Student: An arginine stands among the largely hydrophobic side chains of this site, on the radical SAM core domain of Geobacter metallireducens biotin synthase.

The target sequence is: FLGNGVDLCSIINAKSGRCPENCAFCAQSAHHTTNAPIYPLVDEDKLVACAKEAEAAGSRCYGIITSGTTIKKGEELDRICRAVRRIRETTSIAPSCSLGIIDHETAVTLREAGVETYHHNLETSRSFFPHICTTHDYEEDVETVRVAKQAGLTICCGGIFGLGETAAQRVELAMTLRELDVDSVPLNFLNPIEGTRLAGSKLISPLECLKTIALFRLILPTKKIAVCGGR

The starting 67-residue minibinder is: SRRIEVFNIPEDPNSVALLFRDDDGRLRLAIARRDGLEVTIREVTDPDVIARYAELAETAEPRTRIR

Folding the sequences together gives this model.
């Protein structure tokens, strides 16, 4: 998630739908009934054209976002990397990716193609995560962040609040992000999505949002904190 | 705007300043202090102090701001 930036950032939802994960907050989950559109990875030409449109509109960064647990090595990864190389050759816009869980080899491949930033949220604390997702282990998300950082990618990694987590669990998440040495931390405050397990959840109060923002700033005093979709 | 600007307070590393606009668009300032797992918030109403933080927000680090 890219919040209220002076750097105008555009995204393309390059692949959408049918995620096998059961994350409680996600409209893309195959376990939830939502109105999210479904389509396979878009063509290389579309990825490049949208980057050029984003640059012409004044955006400085461009995010390639896919649904699903991970991107397929081979066909899908190669297409994305070819598109990124063309974007780097034909524009000044900074490419970034959010492709789900990746390993070291994939992270290096993305960096060598010219991807600057990898977006991968942990969403919540290690201790609370099993309450919102039971189809993969939290440590797979942590390892994605770690290998992406080791490959030289700038890391954008944050979370969602108001899921039912405790104040101690918010501290736990902030400490995990500090340990991983992530570069920027988007903070999202839950807006329940109809058709997910969290539909009907209560909105976090403005006071509680301010407290959470302050907490993350105090624990991560040198990191970029971005507040996303605030009320 | 829905922006919240967060400032470190060098003299008090356990506190941060939060500059934000309320629903009426008025600029407001709060000081948040951490004590263990709890964060307490105190509003600052002194307009000279609010103005100083507003100036800092305009000259702060390069970050994502719409002007």
């Amino acid at each position: 998630f890219l919040g209220n930036g002076v750097d105008l950032c555009s995204i393309i939802n390059a692949k959408s739908g049918r995620c096998p994960e059961n994350c409680a907050f996600c409209a893309q989950s195959a376990h939830h009934t939502t109105n999210a559109p479904i389509y396979p990875l878009v063509d290389e030409d579309k990825l490049v054209a949208c980057a050029k449109e984003a640059e012409a509109a004044g955006s400085r960064c461009y995010g390639i976002i896919t649904s699903g647990t991970t991107i397929k090595k081979g066909e899908e990864l190669d297409r994305i990397c070819r598109a990124v190389r063309r974007i780097r050759e034909t524009t000044s816009i900074a490419p970034s990716c959010s492709l789900g869980i990746i390993d070291h080899e994939t992270a290096v491949t993305l960096r060598e193609a010219g991807v600057e930033t990898y977006h991968h949220n942990l969403e919540t604390s290690r201790s609370f995560f099993p309450h919102i997702c039971t189809t993969h282990d939290y440590e797979e998300d942590v390892e994605t962040v770690r290998v992406a950082k080791q490959a030289g990618l700038t890391i954008c990694c944050g979370g969602i609040f108001g899921l039912g987590e405790t104040a101690a669990q918010r501290v736990e998440l902030a400490m995990t992000l500090r340990e991983l040495d992530v570069d920027s931390v988007p903070l999202n405050f839950l807006n329940p999505i109809e058709g997910t397990r969290l539909a009907g959840s209560k909105l976090i109060s403005p006071l509680e949002c301010l407290k959470t923002i302050a907490l993350f700033r105090l624990i991560l005093p040198t990191k970029k904190i971005a507040v996303c979709g605030g009320r | 705007s829905r922006r919240i600007e967060v400032f470190n307070i060098p003299e008090d590393p356990n506190s941060v300043a939060l500059l934000f606009r309320d629903d009426d668009g008025r600029l407001r300032l709060a000081i948040a202090r951490r004590d263990g797992l709890e964060v307490t918030i105190r509003e600052v109403t002194d307009p000279d102090v609010i103005a100083r933080y507003a100036e800092l927000a305009e000259t702060a680090e390069p970050r994502t701001r719409i002007r």

How do they meet?

Tutor: None of these binders has been made or tested, so structures and outcomes alike are predictions. The binder lays its strands across the helix carrying that arginine, target Arg217, which meets binder Val6, Asn8 and Val16. Binder Ile4, Leu18, Phe20 and Ile41 gather around target Leu210.

Student: How would tyrosine in place of binder Val6 and tryptophan in place of Asn8 change engagement with the target?

Tutor: They weaken predicted engagement. On the first strand, Val6 rests against target Arg217 and Asn8 hydrogen-bonds to it. The variant has no reliable placement, so crowding by two large rings is only an inference. The start remains the running best.

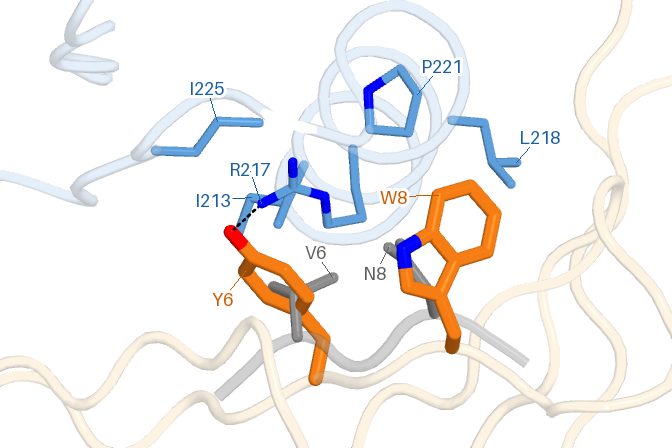
Tyrosine and tryptophan in place of binder Val6 and Asn8 near target Arg217, with old side chains gray, new ones orange and target residues blue. These views use one predicted model apiece and draw its polar contacts as dashes; the description keeps to bonds found in a majority of the models.

Student: With tyrosine in place of Val16, methionine in place of Phe20 and valine in place of Thr64, would binding remain the same?

Tutor: No, it is predicted to decrease. Binder Val16 nestles among target Ala214, Arg217 and Leu218, where tyrosine may not fit. Phe20's contact with target Leu210 and Thr64's hydrogen bond to the backbone of target Gly5 are also at stake. The new pose is too uncertain to assign blame.

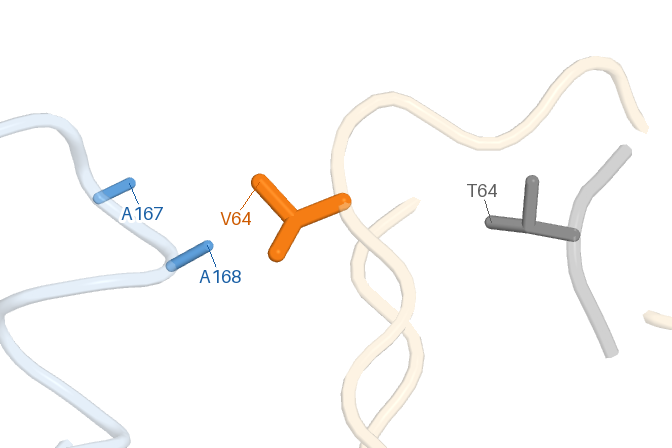
Valine in place of binder Thr64, with target Ala167 and Ala168.

Student: What do tyrosine in place of Phe20, isoleucine in place of Thr64 and glutamate in place of Arg65 do to affinity?

Tutor: They raise predicted affinity, making this the running best. The binder shifts, and position 64, on its fifth strand, trades the hydrogen bond for packing against target Ile225. Tyr20 has no lasting contact, and Glu65 grazes target Gly5. Binder Val6 and Pro62 also reach target Ile213 and Thr222, respectively. Pairing two isoleucines plausibly buries hydrophobic surface, though no mutation is isolated.

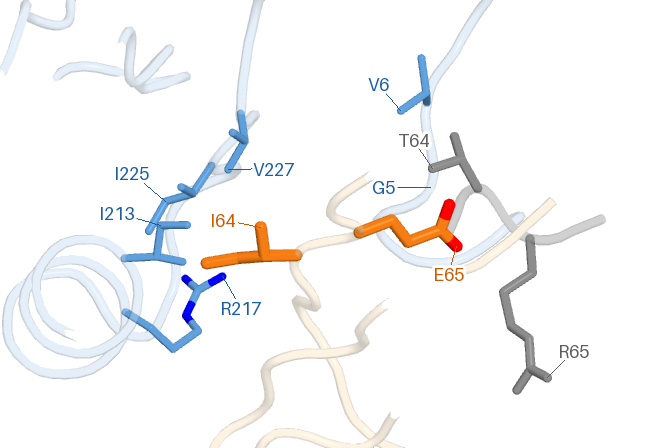
Isoleucine and glutamate in place of binder Thr64 and Arg65, with target Gly5, Ile213 and Ile225.

Student: Are leucine in place of Pro62 and histidine in place of Glu65 likely to make the binder stickier?

Tutor: Yes, it is predicted to be stickier, and both carry forward. In a binder loop, Leu62 keeps proline's contact with target Thr222 but not Pro221, while His65 has no stable partner. Binder Asn8 moves its hydrogen bonding from the backbone of target Pro221 to Arg217's backbone and side chain. Either mutation could be responsible.

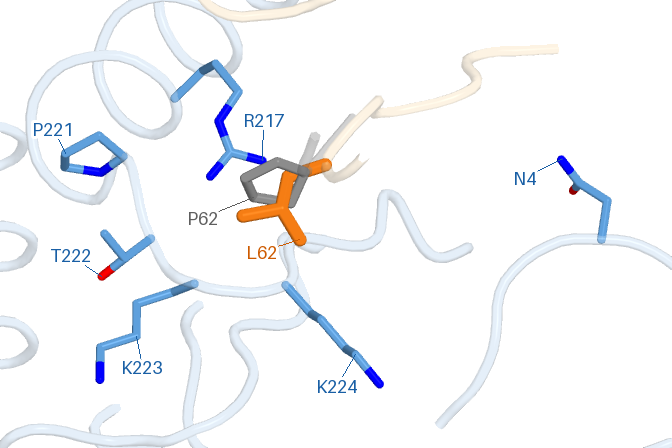
Leucine in place of binder Pro62, with target Arg217, Pro221 and Thr222.

Student: Do alanine in place of Val16 and proline in place of Leu62 strengthen binding?

Tutor: No, modelled binding gets weaker. The binder sits differently, with Ala16, on the second strand, against target Pro206 and Leu207, and Pro62 just brushing Leu207. Alanine may be too small to fill valine's place beside target Ala214 and Leu218.

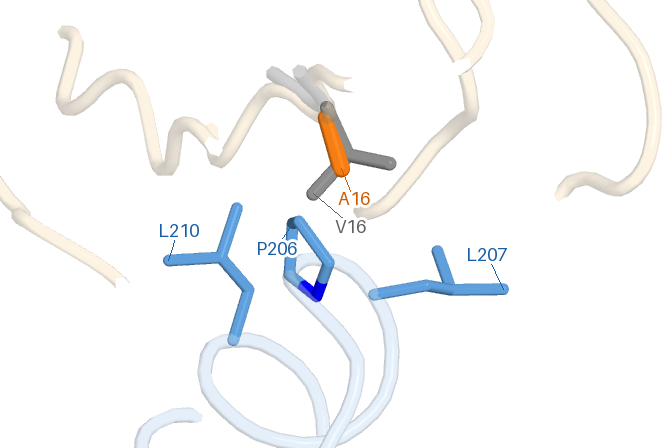
Alanine in place of binder Val16, with target Pro206, Leu207 and Leu210.

Student: Before I order glutamine in place of both Val39 and Leu62, does that hurt binding?

Tutor: No, it is predicted to be essentially neutral, so the running best stands. On the fourth strand, Gln39 still packs and hydrogen-bonds with target Lys211 but loses Leu215. Gln62 reaches beyond target Thr222 to Lys223 and Lys224. Gains and losses may cancel, or both positions may tolerate an uncharged polar chain.

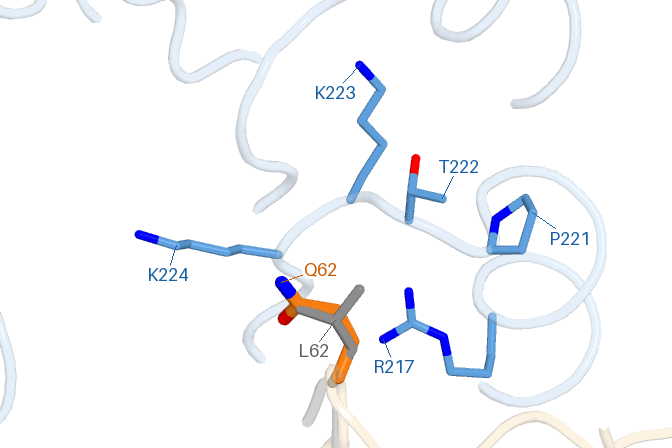
Glutamine in place of binder Leu62, with target Thr222, Lys223 and Lys224.

Student: How would tryptophan in place of Asn8 and glutamate in place of Val39 change engagement?

Tutor: They greatly weaken predicted engagement, and no dependable pose emerges. Tryptophan probably cannot reproduce asparagine's hydrogen bonds to target Arg217, and glutamate brings a charge where valine covers target Leu215 and Lys211. Either could be costly, despite the lysine's opposite charge.

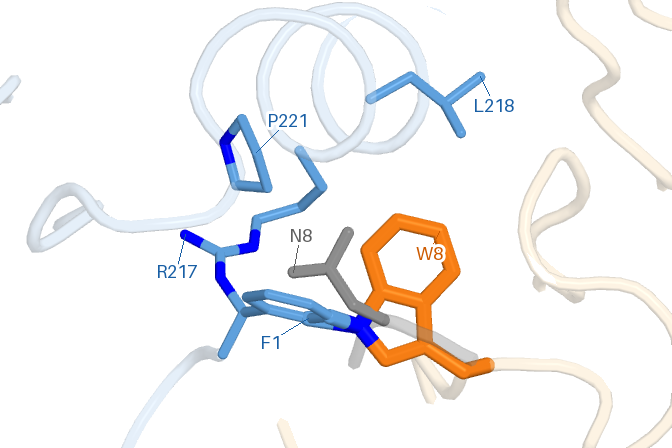
Tryptophan in place of binder Asn8, with target Arg217, Leu218 and Pro221.

Student: If histidine in place of Arg3, alanine in place of Val16 and proline in place of Leu62 were the only differences from the running best, would binding remain the same?

Tutor: No, it is expected to decrease. Binder position 3 holds no contact either way, and Pro62 lacks leucine's contact with target Thr222. Ala16 again lands on target Pro206 and Leu207 in a different pose, which fits the idea that valine helps seat the binder.

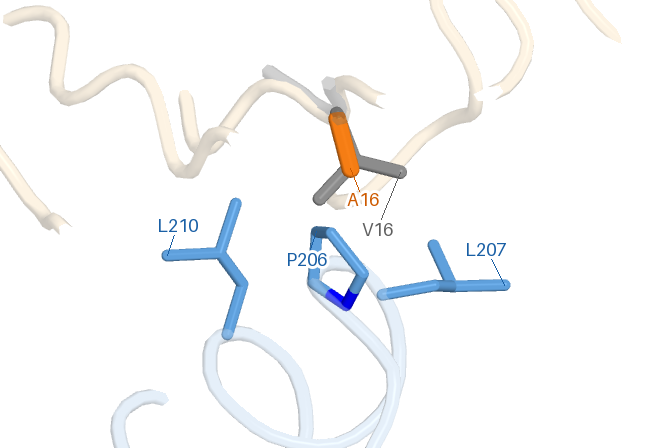
Alanine in place of binder Val16, with target Pro206 and Leu207.

Student: What do tryptophan in place of Ser15 and asparagine in place of Arg67 do to affinity?

Tutor: Nothing meaningful; computed affinity holds steady, and neither is kept. Trp15 only skims target Leu218, as serine does, and terminal Asn67 grazes target Arg231. Both seem peripheral, although binder Asn8 loses its bond to the backbone of target Arg217.

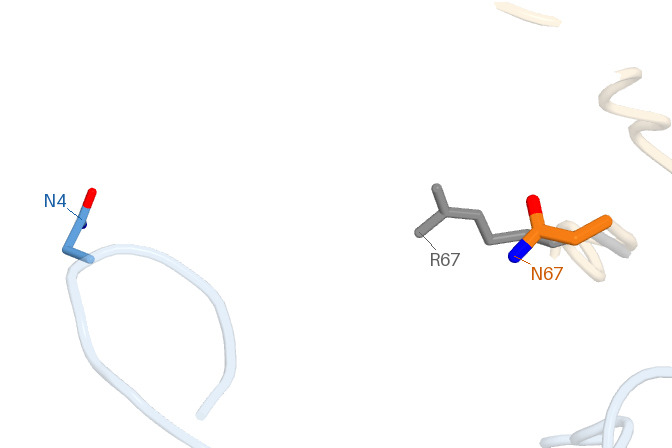
Asparagine in place of binder Arg67, with target Asn4.

Student: Are aspartate in place of Asn8, lysine in place of Arg34 and proline in place of Leu62 likely to make the binder stickier?

Tutor: No, it is predicted to be far less sticky, with no trustworthy pose. Aspartate might seem suited to target Arg217, but its side chain cannot donate a hydrogen bond to a backbone carbonyl as asparagine's can. Lysine may also cover target Leu215 and Ile219 less well than the third strand's Arg34. These possibilities cannot be separated from the loop mutation.

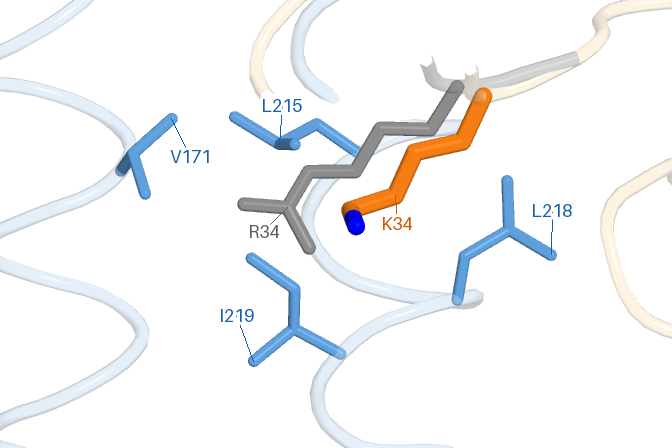
Lysine in place of binder Arg34, with target Leu215 and Ile219.

Student: Do alanine in place of Asn8 and phenylalanine in place of Ile64 strengthen binding?

Tutor: No, predicted binding gets much weaker, and the placement is uncertain. Alanine removes the amide that bonds to target Arg217. Phenylalanine may be too bulky for isoleucine's niche among target Ile213, Arg217 and Ile225.

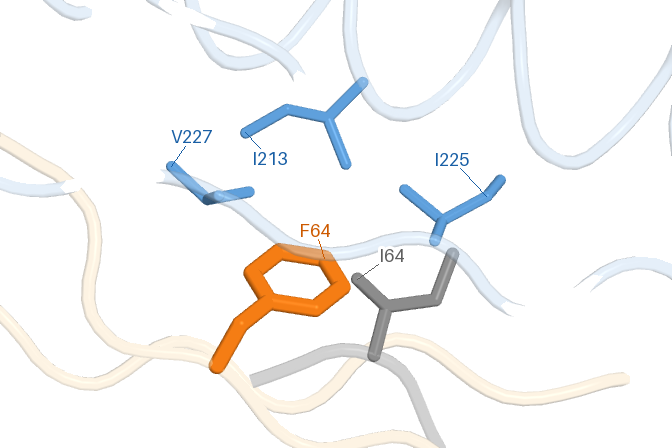
Phenylalanine in place of binder Ile64, with target Ile213, Ile225 and Val227.

Student: Before I order glutamine in place of Arg28, leucine in place of Ile41 and proline in place of Leu62, do they hurt binding?

Tutor: No, the prediction is essentially neutral, and they are not kept. Binder position 28 has no steady partner, while Leu41 swaps target Leu210 and Lys211 for Leu207. Pro62 meets target Arg217 and Pro221 through Lys223, and binder Asn8 switches its hydrogen bonding back to Pro221's backbone. The exchanges apparently balance.

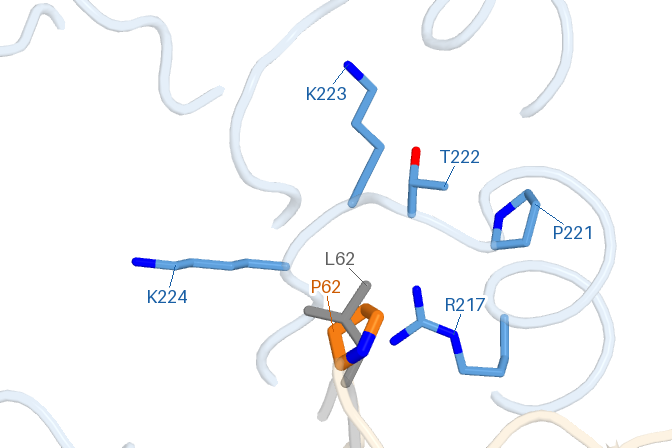
Proline in place of binder Leu62, with target Arg217, Pro221, Thr222 and Lys223.

Student: How would proline in place of Leu62 and valine in place of Ile66 change engagement?

Tutor: They strengthen predicted engagement, giving a new running best. Pro62 touches target Arg217 as well as Thr222, and the smaller Val66 keeps target Ile213. Binder Asn8 loses its bond to Arg217's backbone. These contacts don't clearly explain the gain, and proline also appears in neutral and weaker variants.

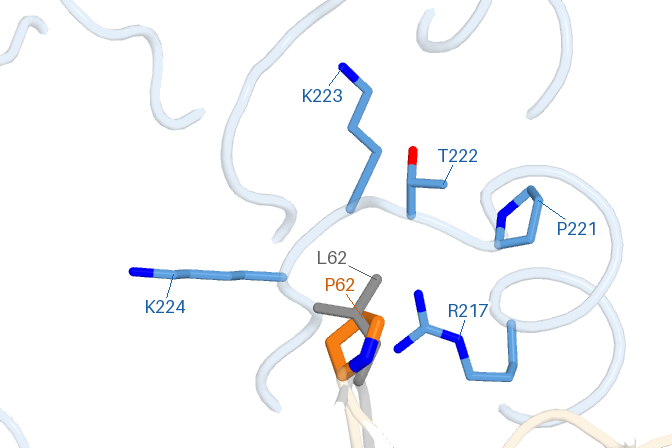
Proline in place of binder Leu62, with target Arg217 and Thr222.

Student: With glutamate in place of Val6, tryptophan in place of Pro62 and tyrosine in place of Val66, would binding remain the same?

Tutor: No, it is predicted to fall sharply. Glu6 forms a salt bridge with target Arg217, but the binder shifts: Trp62 lies on target Phe1 through Asn4, and Tyr66 on target Ile225 through Val227. Binder Ile4 leaves target Leu210, and Asn8 stops packing against target Arg217 and Pro221. The larger rings may displace the sheet.

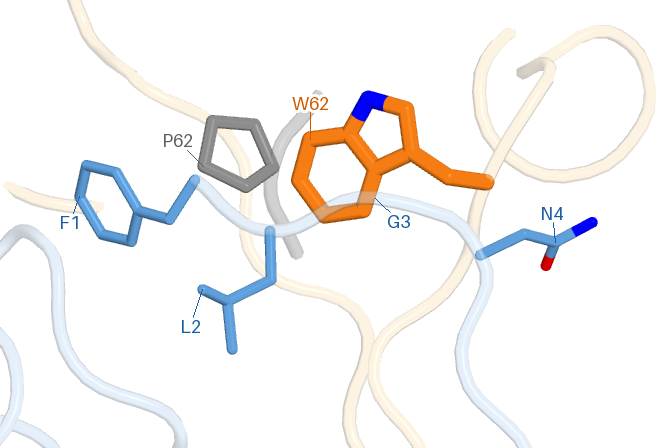
Tryptophan in place of binder Pro62, with target Phe1 through Asn4.

Student: Which design is best overall?

Tutor: The one with tyrosine in place of Phe20, isoleucine in place of Thr64, histidine in place of Arg65 and valine in place of Ile66. Its predicted binding is far better than the start's, and its interface is modelled with confidence.

Its sequence is: SRRIEVFNIPEDPNSVALLYRDDDGRLRLAIARRDGLEVTIREVTDPDVIARYAELAETAEPRIHVR

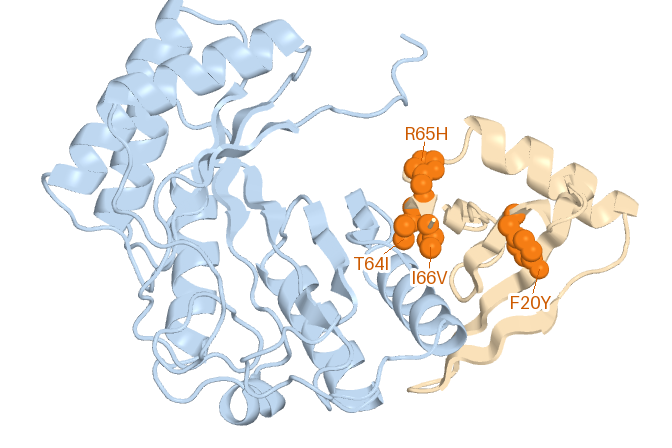
The final complex, with the target pale blue, the binder pale orange and side chains that differ from the start as orange spheres.

Student: What does this target want from a binder?

Tutor: The predictions favor a sheet of mostly aliphatic side chains: binder Ile4, Leu18 and Ile41 around target Leu210, Val16 by target Ala214 and Leu218, Val39 on target Lys211 and Leu215, and Ile64 and Val66 on target Ile213, with Ile64 reaching Ile225. Binder Arg34 covers target Leu215 and Ile219, and Leu37 covers target Ala168 and Val171.

Around target Arg217, they favor compact Val6 and the neutral amide of Asn8, which ends up bonded to the backbone of target Pro221. Binder position 62 accommodates proline, leucine or glutamine.

Because the mutations come in groups, the cautions are inferences. The predictions disfavor replacing Asn8, shrinking Val16, putting glutamate at binder positions 6 or 39, and putting large rings at 6, 16, 62, 64 or 66.